# Designing a nanobody against a Serpentinicella phosphoesterase

The target is a phosphoesterase from Serpentinicella, possibly a single domain of it.

Target sequence: MRIGILGDSHEQVKDIDRCIKKLNNVNIIIHTGDMLKDALYITRKHNIPVIGVRGNCDPYNAGEEEILYTANNYNILICHGHNYGVKSSLKMILHRGKNANAHIIVFGHTHIPYYEQVDSIHLLNPGSLAFPRGFSKKSVAIIEINERISIKHIEV

Starting nanobody, numbered sequentially: QVQLVESGGGLVQPGGSLRLSCAASGSISINRIMGWYRQAPGKQRELVAHIIMDVAIRYADSVKGRFTISRDNAKNTVYLQMNSLKPEDTAVYYCNEGDPEALLLPSPSDDELGSWGQGTQVTVSS

Predicted structure:
Amino acid sequence: MRIGILGDSHEQVKDIDRCIKKLNNVNIIIHTGDMLKDALYITRKHNIPVIGVRGNCDPYNAGEEEILYTANNYNILICHGHNYGVKSSLKMILHRGKNANAHIIVFGHTHIPYYEQVDSIHLLNPGSLAFPRGFSKKSVAIIEINERISIKHIEV
Amino acid sequence: QVQLVESGGGLVQPGGSLRLSCAASGSISINRIMGWYRQAPGKQRELVAHIIMDVAIRYADSVKGRFTISRDNAKNTVYLQMNSLKPEDTAVYYCNEGDPEALLLPSPSDDELGSWGQGTQVTVSS
Repeated sequence: MRIGILGDSHEQVKDIDRCIKKLNNVNIIIHTGDMLKDALYITRKHNIPVIGVRGNCDPYNAGEEEILYTANNYNILICHGHNYGVKSSLKMILHRGKNANAHIIVFGHTHIPYYEQVDSIHLLNPGSLAFPRGFSKKSVAIIEINERISIKHIEV
Repeated sequence: QVQLVESGGGLVQPGGSLRLSCAASGSISINRIMGWYRQAPGKQRELVAHIIMDVAIRYADSVKGRFTISRDNAKNTVYLQMNSLKPEDTAVYYCNEGDPEALLLPSPSDDELGSWGQGTQVTVSS
């Protein structure tokens, strides 16, 4: 099972179309917000199912801020991260993930790709598809779930 | 439009179990959502669980750990195994099939969520 991860795409449709070519054979895409309408664009243009959350730039009433999905018996907590102060610390989002019994936490907001396993939780930010920060490049991520979880970032 | 037929509802004691089935009239693409909603008297219809691509599952907080959704594509059927039933689980349970796109819309209508079964009653009483 392959899950494509992207976010902070900020209506940049050329970057979106290009990244889809690099997300080979994904079953589903997770979009971390900013902007949730980009998830709708992907579904309509590329006919790939997308799970999405709203970010801080999204309309207040668009979608949900946080979703918990289960994939192959692994719990995936999905949020943009702006409500958990992820630009300053990952302590709050990690605490939320522990309370939700998450195996994977997927977030965005910082525009910086990040991956670390903390206390058996996989903590992942795909970076920004459109406007990377911190000397990073435009990026997405893939989660592969078999008997194990493997995560990689892909430069776009 | 696909037709959906629910079965397996009934009367059960608290702590009991039921298994709901939803048979579809035709083949449903794996990219489609299949799921269960419920509506108690005087309340709005709420999501119980849905499944996408046979792999991505979401549960309502109130049922997580007690209910299990599964999908058999060969039989065009979705199941809801309900364990540790409580009186507050009493409702009409509806099968749903639809486009995942609807979940990205603000406040999707029943029509935007797709096709619905006629419902099956689950009653949990002592």

Every structure and binding outcome here comes from computation, and none has been measured.

## Round 1: I52→F, L103→F, L105→V

The binder's I52, in CDR2, rests on the target's I28 and P49. In CDR3, L103 grazes target Y69, and L105 grazes L40 and R44.

With these substitutions, the binder is predicted to hold the target far less firmly. No reliable pose emerges. The two rings may crowd the interface, but the three effects cannot be separated.

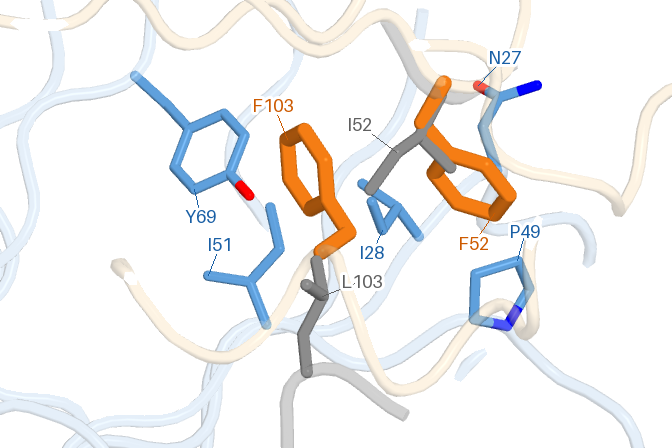
I52→F and L103→F are overlaid on the earlier pose near target I28, P49 and Y69, with old side chains gray, new ones orange and target residues blue. Throughout, dashed lines are the polar contacts of just the one model drawn; only those that persist from model to model count as bonds in the text.

## Round 2: I52→L, D99→A, L104→I

Alongside the CDR2 substitution come two in CDR3, where D99 brushes the target's T43 and L104 packs against its helix at A39 and L40.

Relative to the running best, still the starting design, this variant is predicted to bind worse. L52 keeps both partners and I104 adds target L36, while A99 makes no lasting contact and binder M53 leaves P49. Altered branching may spoil the fit even where the partners are retained.

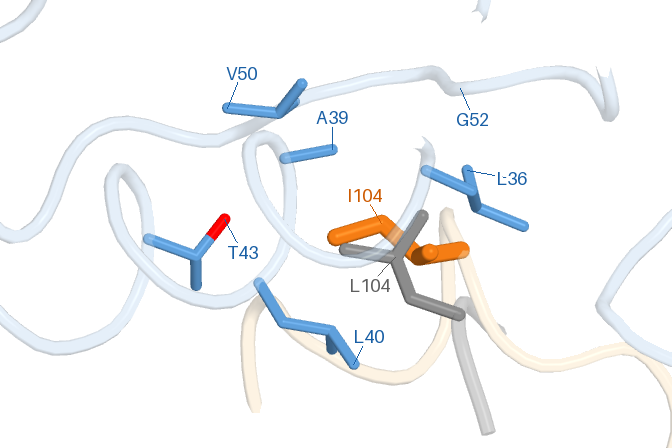
L104→I is shown with target L36, A39 and L40.

## Round 3: M53→L, A56→V

Both positions are in CDR2: M53 lies against the target's N27 and P49, and A56 against its Y69.

The modelled interface is far worse than that of the running best. The complex cannot be placed with confidence, so no contacts explain why two modest substitutions cost so much.

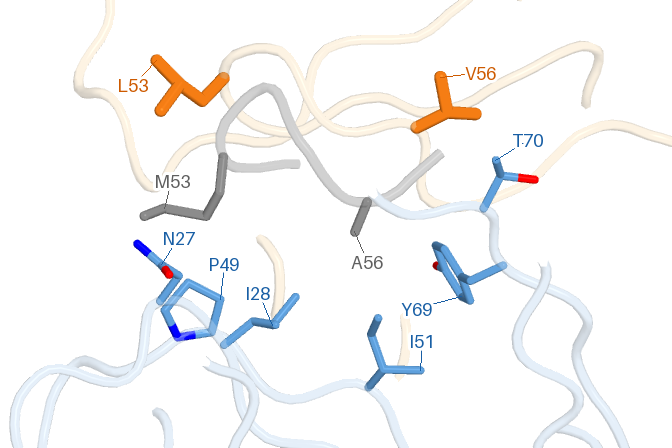
A56→V and M53→L are overlaid on the earlier pose near target N27, P49 and Y69.

## Round 4: V55→T, A56→V, I57→T

V55 touches the target's M1, A56 touches Y69, and I57 forms a main-chain hydrogen bond with T70 in a target strand.

With this trio, the binder is predicted to grip more firmly, and it becomes the running best. V56 reaches both M1 and Y69, T57 keeps the main-chain bond, and T55 sits lightly near M1 and T70 through N72. Binder I52 gains I51 and Y69. Valine plausibly fills space that alanine left open, though round 3 shows that context matters.

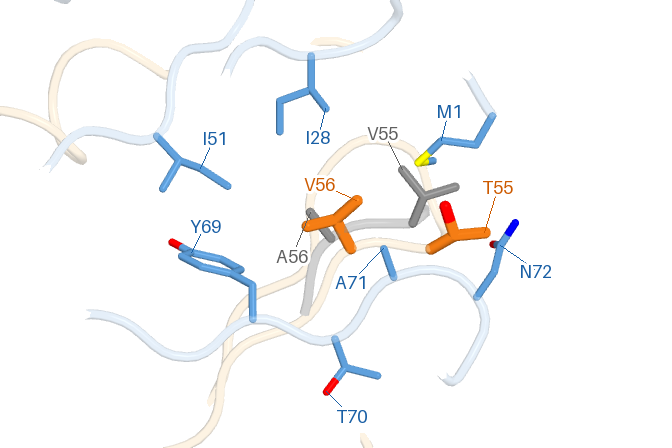
A56→V and V55→T are shown with target M1, Y69 and N72.

## Round 5: N31→Y, L104→Q

N31 in CDR1 leans on the target's P49, and L104 covers A39 and L40.

Relative to the running best, the pair is expected to bind far worse, and it yields no dependable pose. A polar amide may suit the nonpolar helix patch poorly, or the tyrosine may be too large.

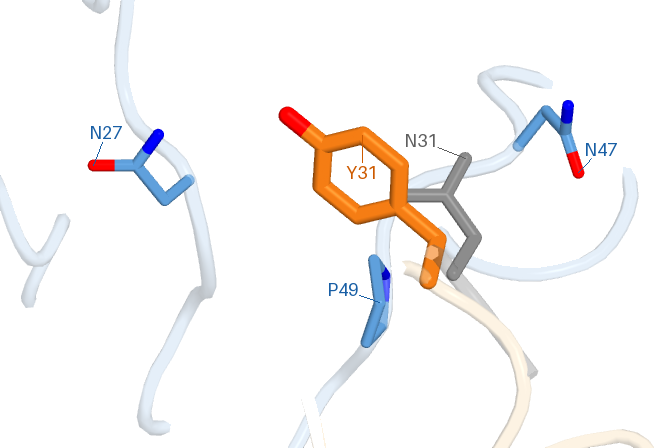
N31→Y is overlaid on the earlier pose near target N27, N47 and P49.

## Round 6: M53→L, G98→S

M53 now touches only the target's N27, while G98 in CDR3 has no stable partner.

The predicted interface improves on that of the running best, and both substitutions are kept. L53 adds target I28, a natural hydrophobic partner. S98 stays off the target, so any contribution is probably through loop shape. L53 and V56, the pair from round 3, are thus compatible in this background.

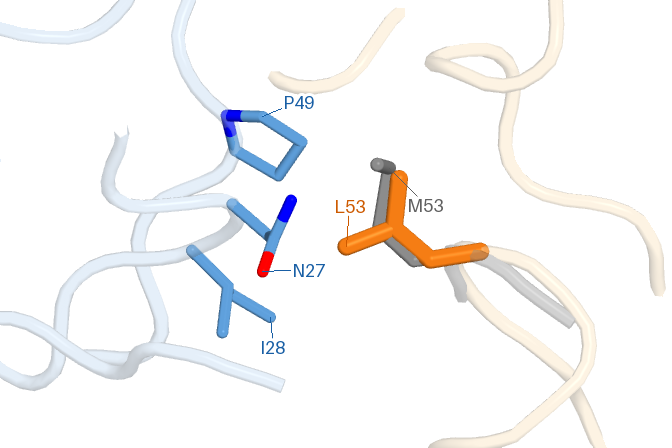
M53→L is shown with target N27, I28 and P49.

## Round 7: T55→F, V56→Y

T55 by now hydrogen-bonds to the target's N72, both main chain to main chain and through a second bond. V56 nestles among M1, Y69 and A71.

With two aromatics here, the modelled hold is far weaker, and no trustworthy pose remains. A segment lying this close to the target's backbone probably lacks room for both rings.

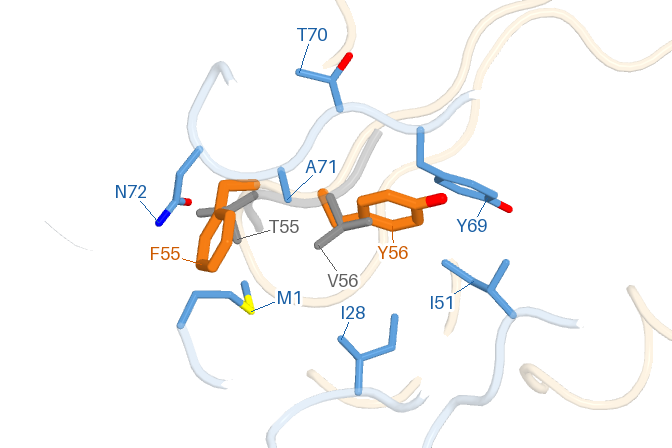
V56→Y and T55→F are overlaid on the earlier pose near target M1, Y69 and N72.

## Round 8: N31→E, E101→L

N31 contacts the target's P49, and E101 in CDR3 forms a salt bridge with its R44.

Relative to the running best, predicted binding is about the same, and neither substitution is kept. E31 only skims P49, while L101 packs along L40, T43 and R44. Binder L104 gains V50 and L53 loses I28. Hydrophobic packing may compensate for the lost salt bridge.

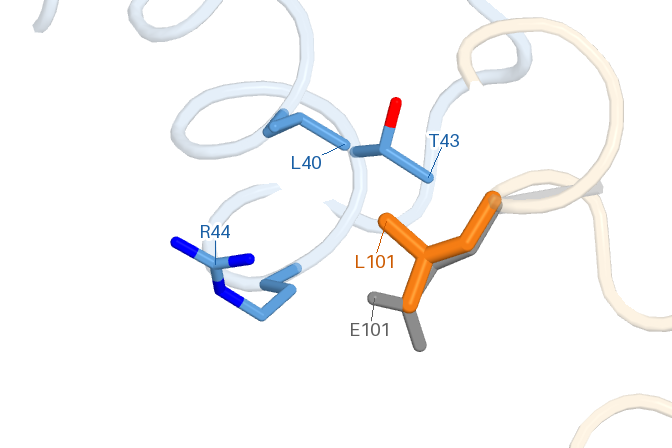
E101→L is shown with target L40, T43 and R44.

## Round 9: I30→S, D99→G

Neither I30 in CDR1 nor D99 in CDR3 makes a lasting contact in the running best.

The computed interface is better, and this variant takes over. The new residues also stay clear of the target, but others shift: binder P100 gains T43 and L103 gains V50, while N31 leaves P49 and I52 leaves I28 and I51. The benefit looks indirect, perhaps because glycine lets CDR3 settle against the target.

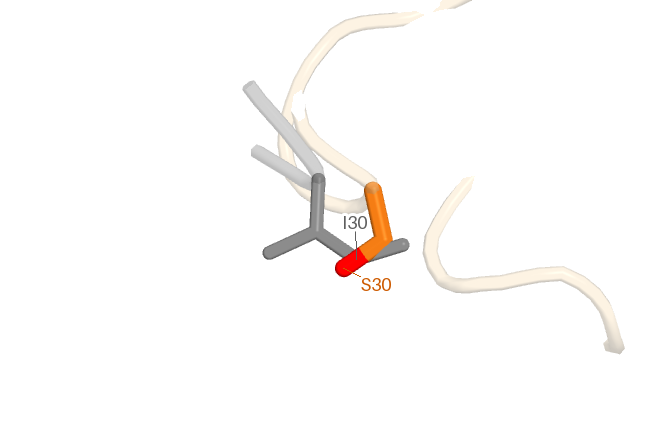
I30→S is shown with no target residue close enough to draw.

## Round 10: V56→A, T57→A

V56 packs against the target's M1, Y69 and A71, and T57 pairs with the backbone of T70.

With both alanines, the binder is predicted to hold less firmly. A57 preserves its backbone bond, but A56 only brushes its neighbors and T55 loses its main-chain bond to N72. Binder N31 and I52 recover the contacts shed in round 9, apparently too little to offset the looser strand pairing.

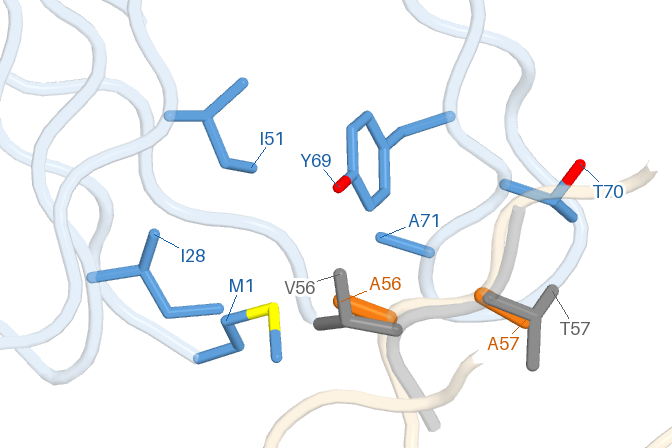
V56→A and T57→A are shown with target M1, Y69, T70 and A71.

## Round 11: T57→I, L104→D

T57 bonds to the target's T70, and L104 sits on A39 and L40.

Relative to the running best, this variant is expected to bind far worse, with no convincing pose. Since the starting design accommodated I57, the likelier cause is aspartate, whose charge would be costly to bury against a nonpolar patch.

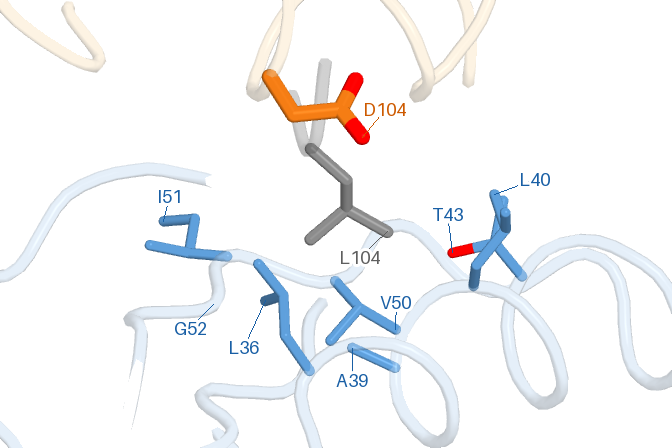
L104→D is overlaid on the earlier pose near target L36, A39 and L40.

## Round 12: I33→V, T55→V, V56→A

I33 in CDR1 has no regular partner. T55 packs and hydrogen-bonds against the target's N72, and V56 contacts M1, Y69 and A71.

The modelled interface falls below that of the running best. V33 stays uninvolved, V55 retains only the main-chain bond, and A56 again makes glancing contacts. Valine resembles threonine in shape, so the missing hydroxyl probably matters, along with the lost bulk at 56.

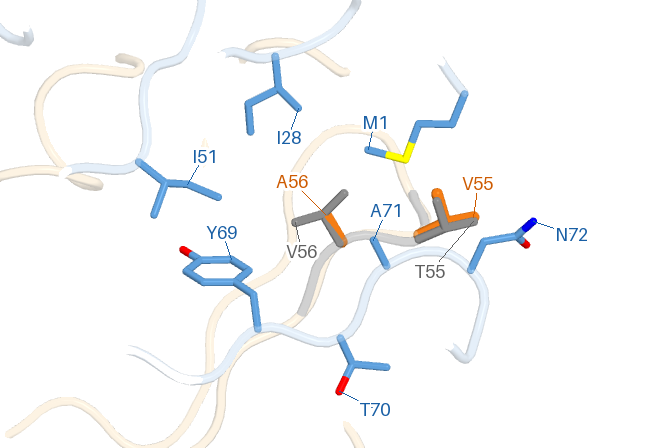
V56→A and T55→V are shown with target M1, Y69, A71 and N72.

## Round 13: R58→L, L104→M

R58 in CDR2 lies across the target's I67 and Y69 and forms a salt bridge with its E64. L104 rests on A39 and L40.

With this pair, the predicted hold weakens. Both new side chains keep the packing partners, but the salt bridge is gone. That is the simplest explanation, although the more flexible methionine may contribute.

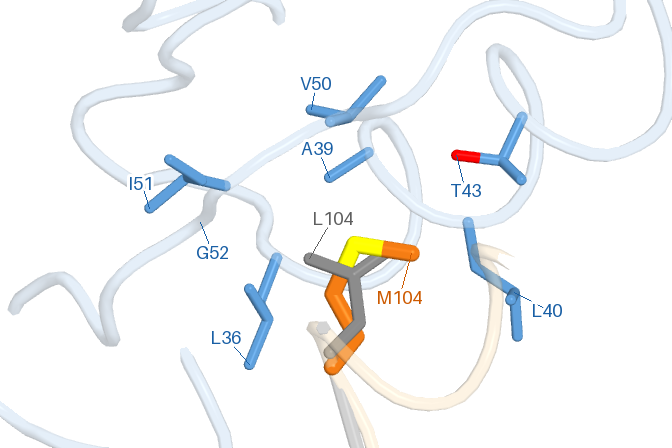
L104→M is shown with target L36, A39 and L40.

## Round 14: V56→S, R58→K

V56 and R58 both touch the target's Y69, with V56 also covering M1 and A71, and R58 engaging I67 and E64.

Relative to the running best, predicted binding is far worse. S56 packs on and hydrogen-bonds to Y69 but gives up M1 and A71. K58 keeps the salt bridge and I67 but leaves Y69. Binder H50 loses its hydrogen bond and packing with Y69, and I52 loses P49. Charge alone seems insufficient once the packing around this tyrosine unravels.

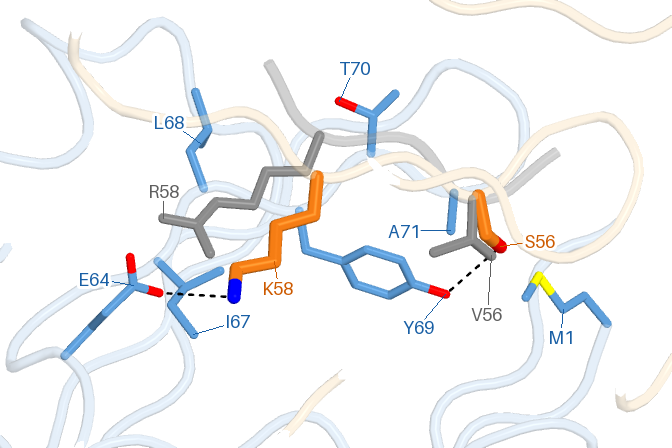
V56→S and R58→K are shown with target M1, E64, I67 and Y69.

## Round 15: L53→F, T55→G

L53 contacts the target's M1, N27 and I28, while T55 engages N72.

The computed interface is worse than that of the running best. F53 touches only N27, and G55 keeps only the main-chain bond. Binder V56 loses A71, though N31 regains P49. The ring seems to fit less well than leucine, and glycine has no side chain to offer N72.

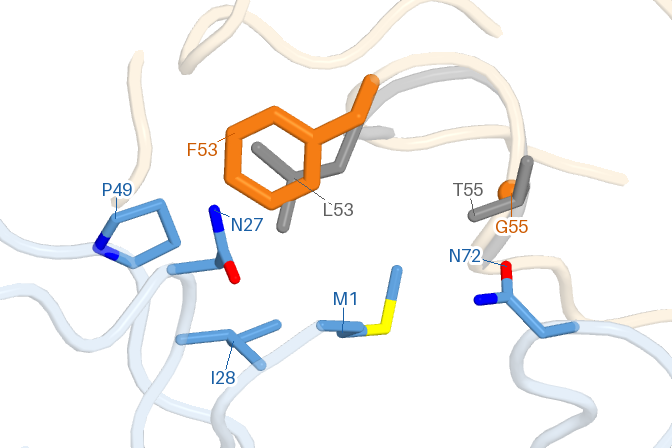
T55→G and L53→F are shown with target M1, N27, I28 and N72.

## Round 16: E101→K, L103→I

E101 packs against the target's L40 and R44, forming a salt bridge with the latter. L103 lies on P49 and V50.

With these substitutions, the binder is predicted to hold far less firmly. K101 merely grazes L40 and T43, and I103 trades P49 for I51. Binder N31 regains P49 and I52 regains I28. Since a variant with neutral L101 held its ground, repulsion from R44 is a likelier cause than the missing salt bridge alone.

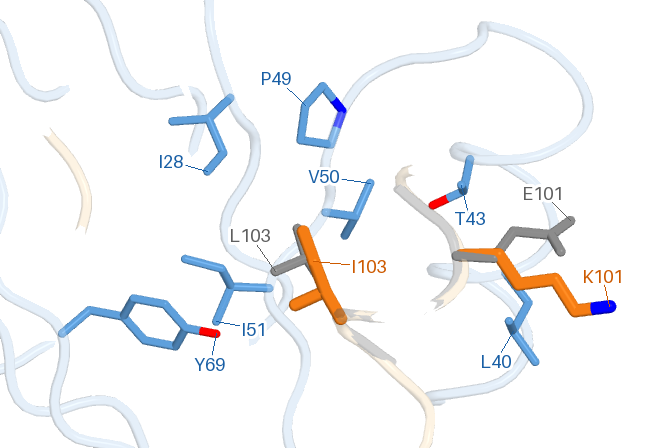
L103→I and E101→K are shown with target L40, R44, P49 and V50.

## What the target wants from a binder

The best design overall is that of round 9, carrying I30→S, M53→L, V55→T, A56→V, I57→T, G98→S and D99→G. It is predicted to bind far better than the start, with a confidently modelled interface.

Final sequence: QVQLVESGGGLVQPGGSLRLSCAASGSISSNRIMGWYRQAPGKQRELVAHIILDTVTRYADSVKGRFTISRDNAKNTVYLQMNSLKPEDTAVYYCNESGPEALLLPSPSDDELGSWGQGTQVTVSS

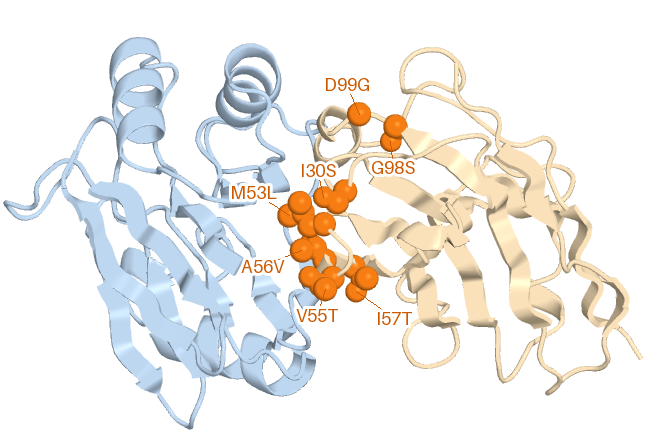
The final complex shows the target in pale blue and the binder in pale orange, with side chains that differ from the start as orange spheres.

The predictions favor a CDR2 that pairs with the target's backbone at T70 and N72, through binder T57 and T55, with a hydroxyl at 55. Valine at 56 suits the space among target M1, Y69 and A71, and leucine at 53 suits M1, N27 and I28. Binder H50 and R58 hold Y69, with the arginine also reaching E64, while I52 covers P49 and framework K64 touches L68.

In CDR3, they favor nonpolar side chains: P100 on target T43 and P49, L103 on P49 and V50, and L104 on A39 and L40. Position 101, facing R44, appears to accept glutamate or leucine. Small residues at 30, 98 and 99 may help indirectly.

The predictions disfavor variants with new aromatics in CDR2, a smaller residue at 56, a replacement for R58, a polar or charged residue at 104, or a positive charge at 101. Because substitutions always came in groups, each preference remains an inference.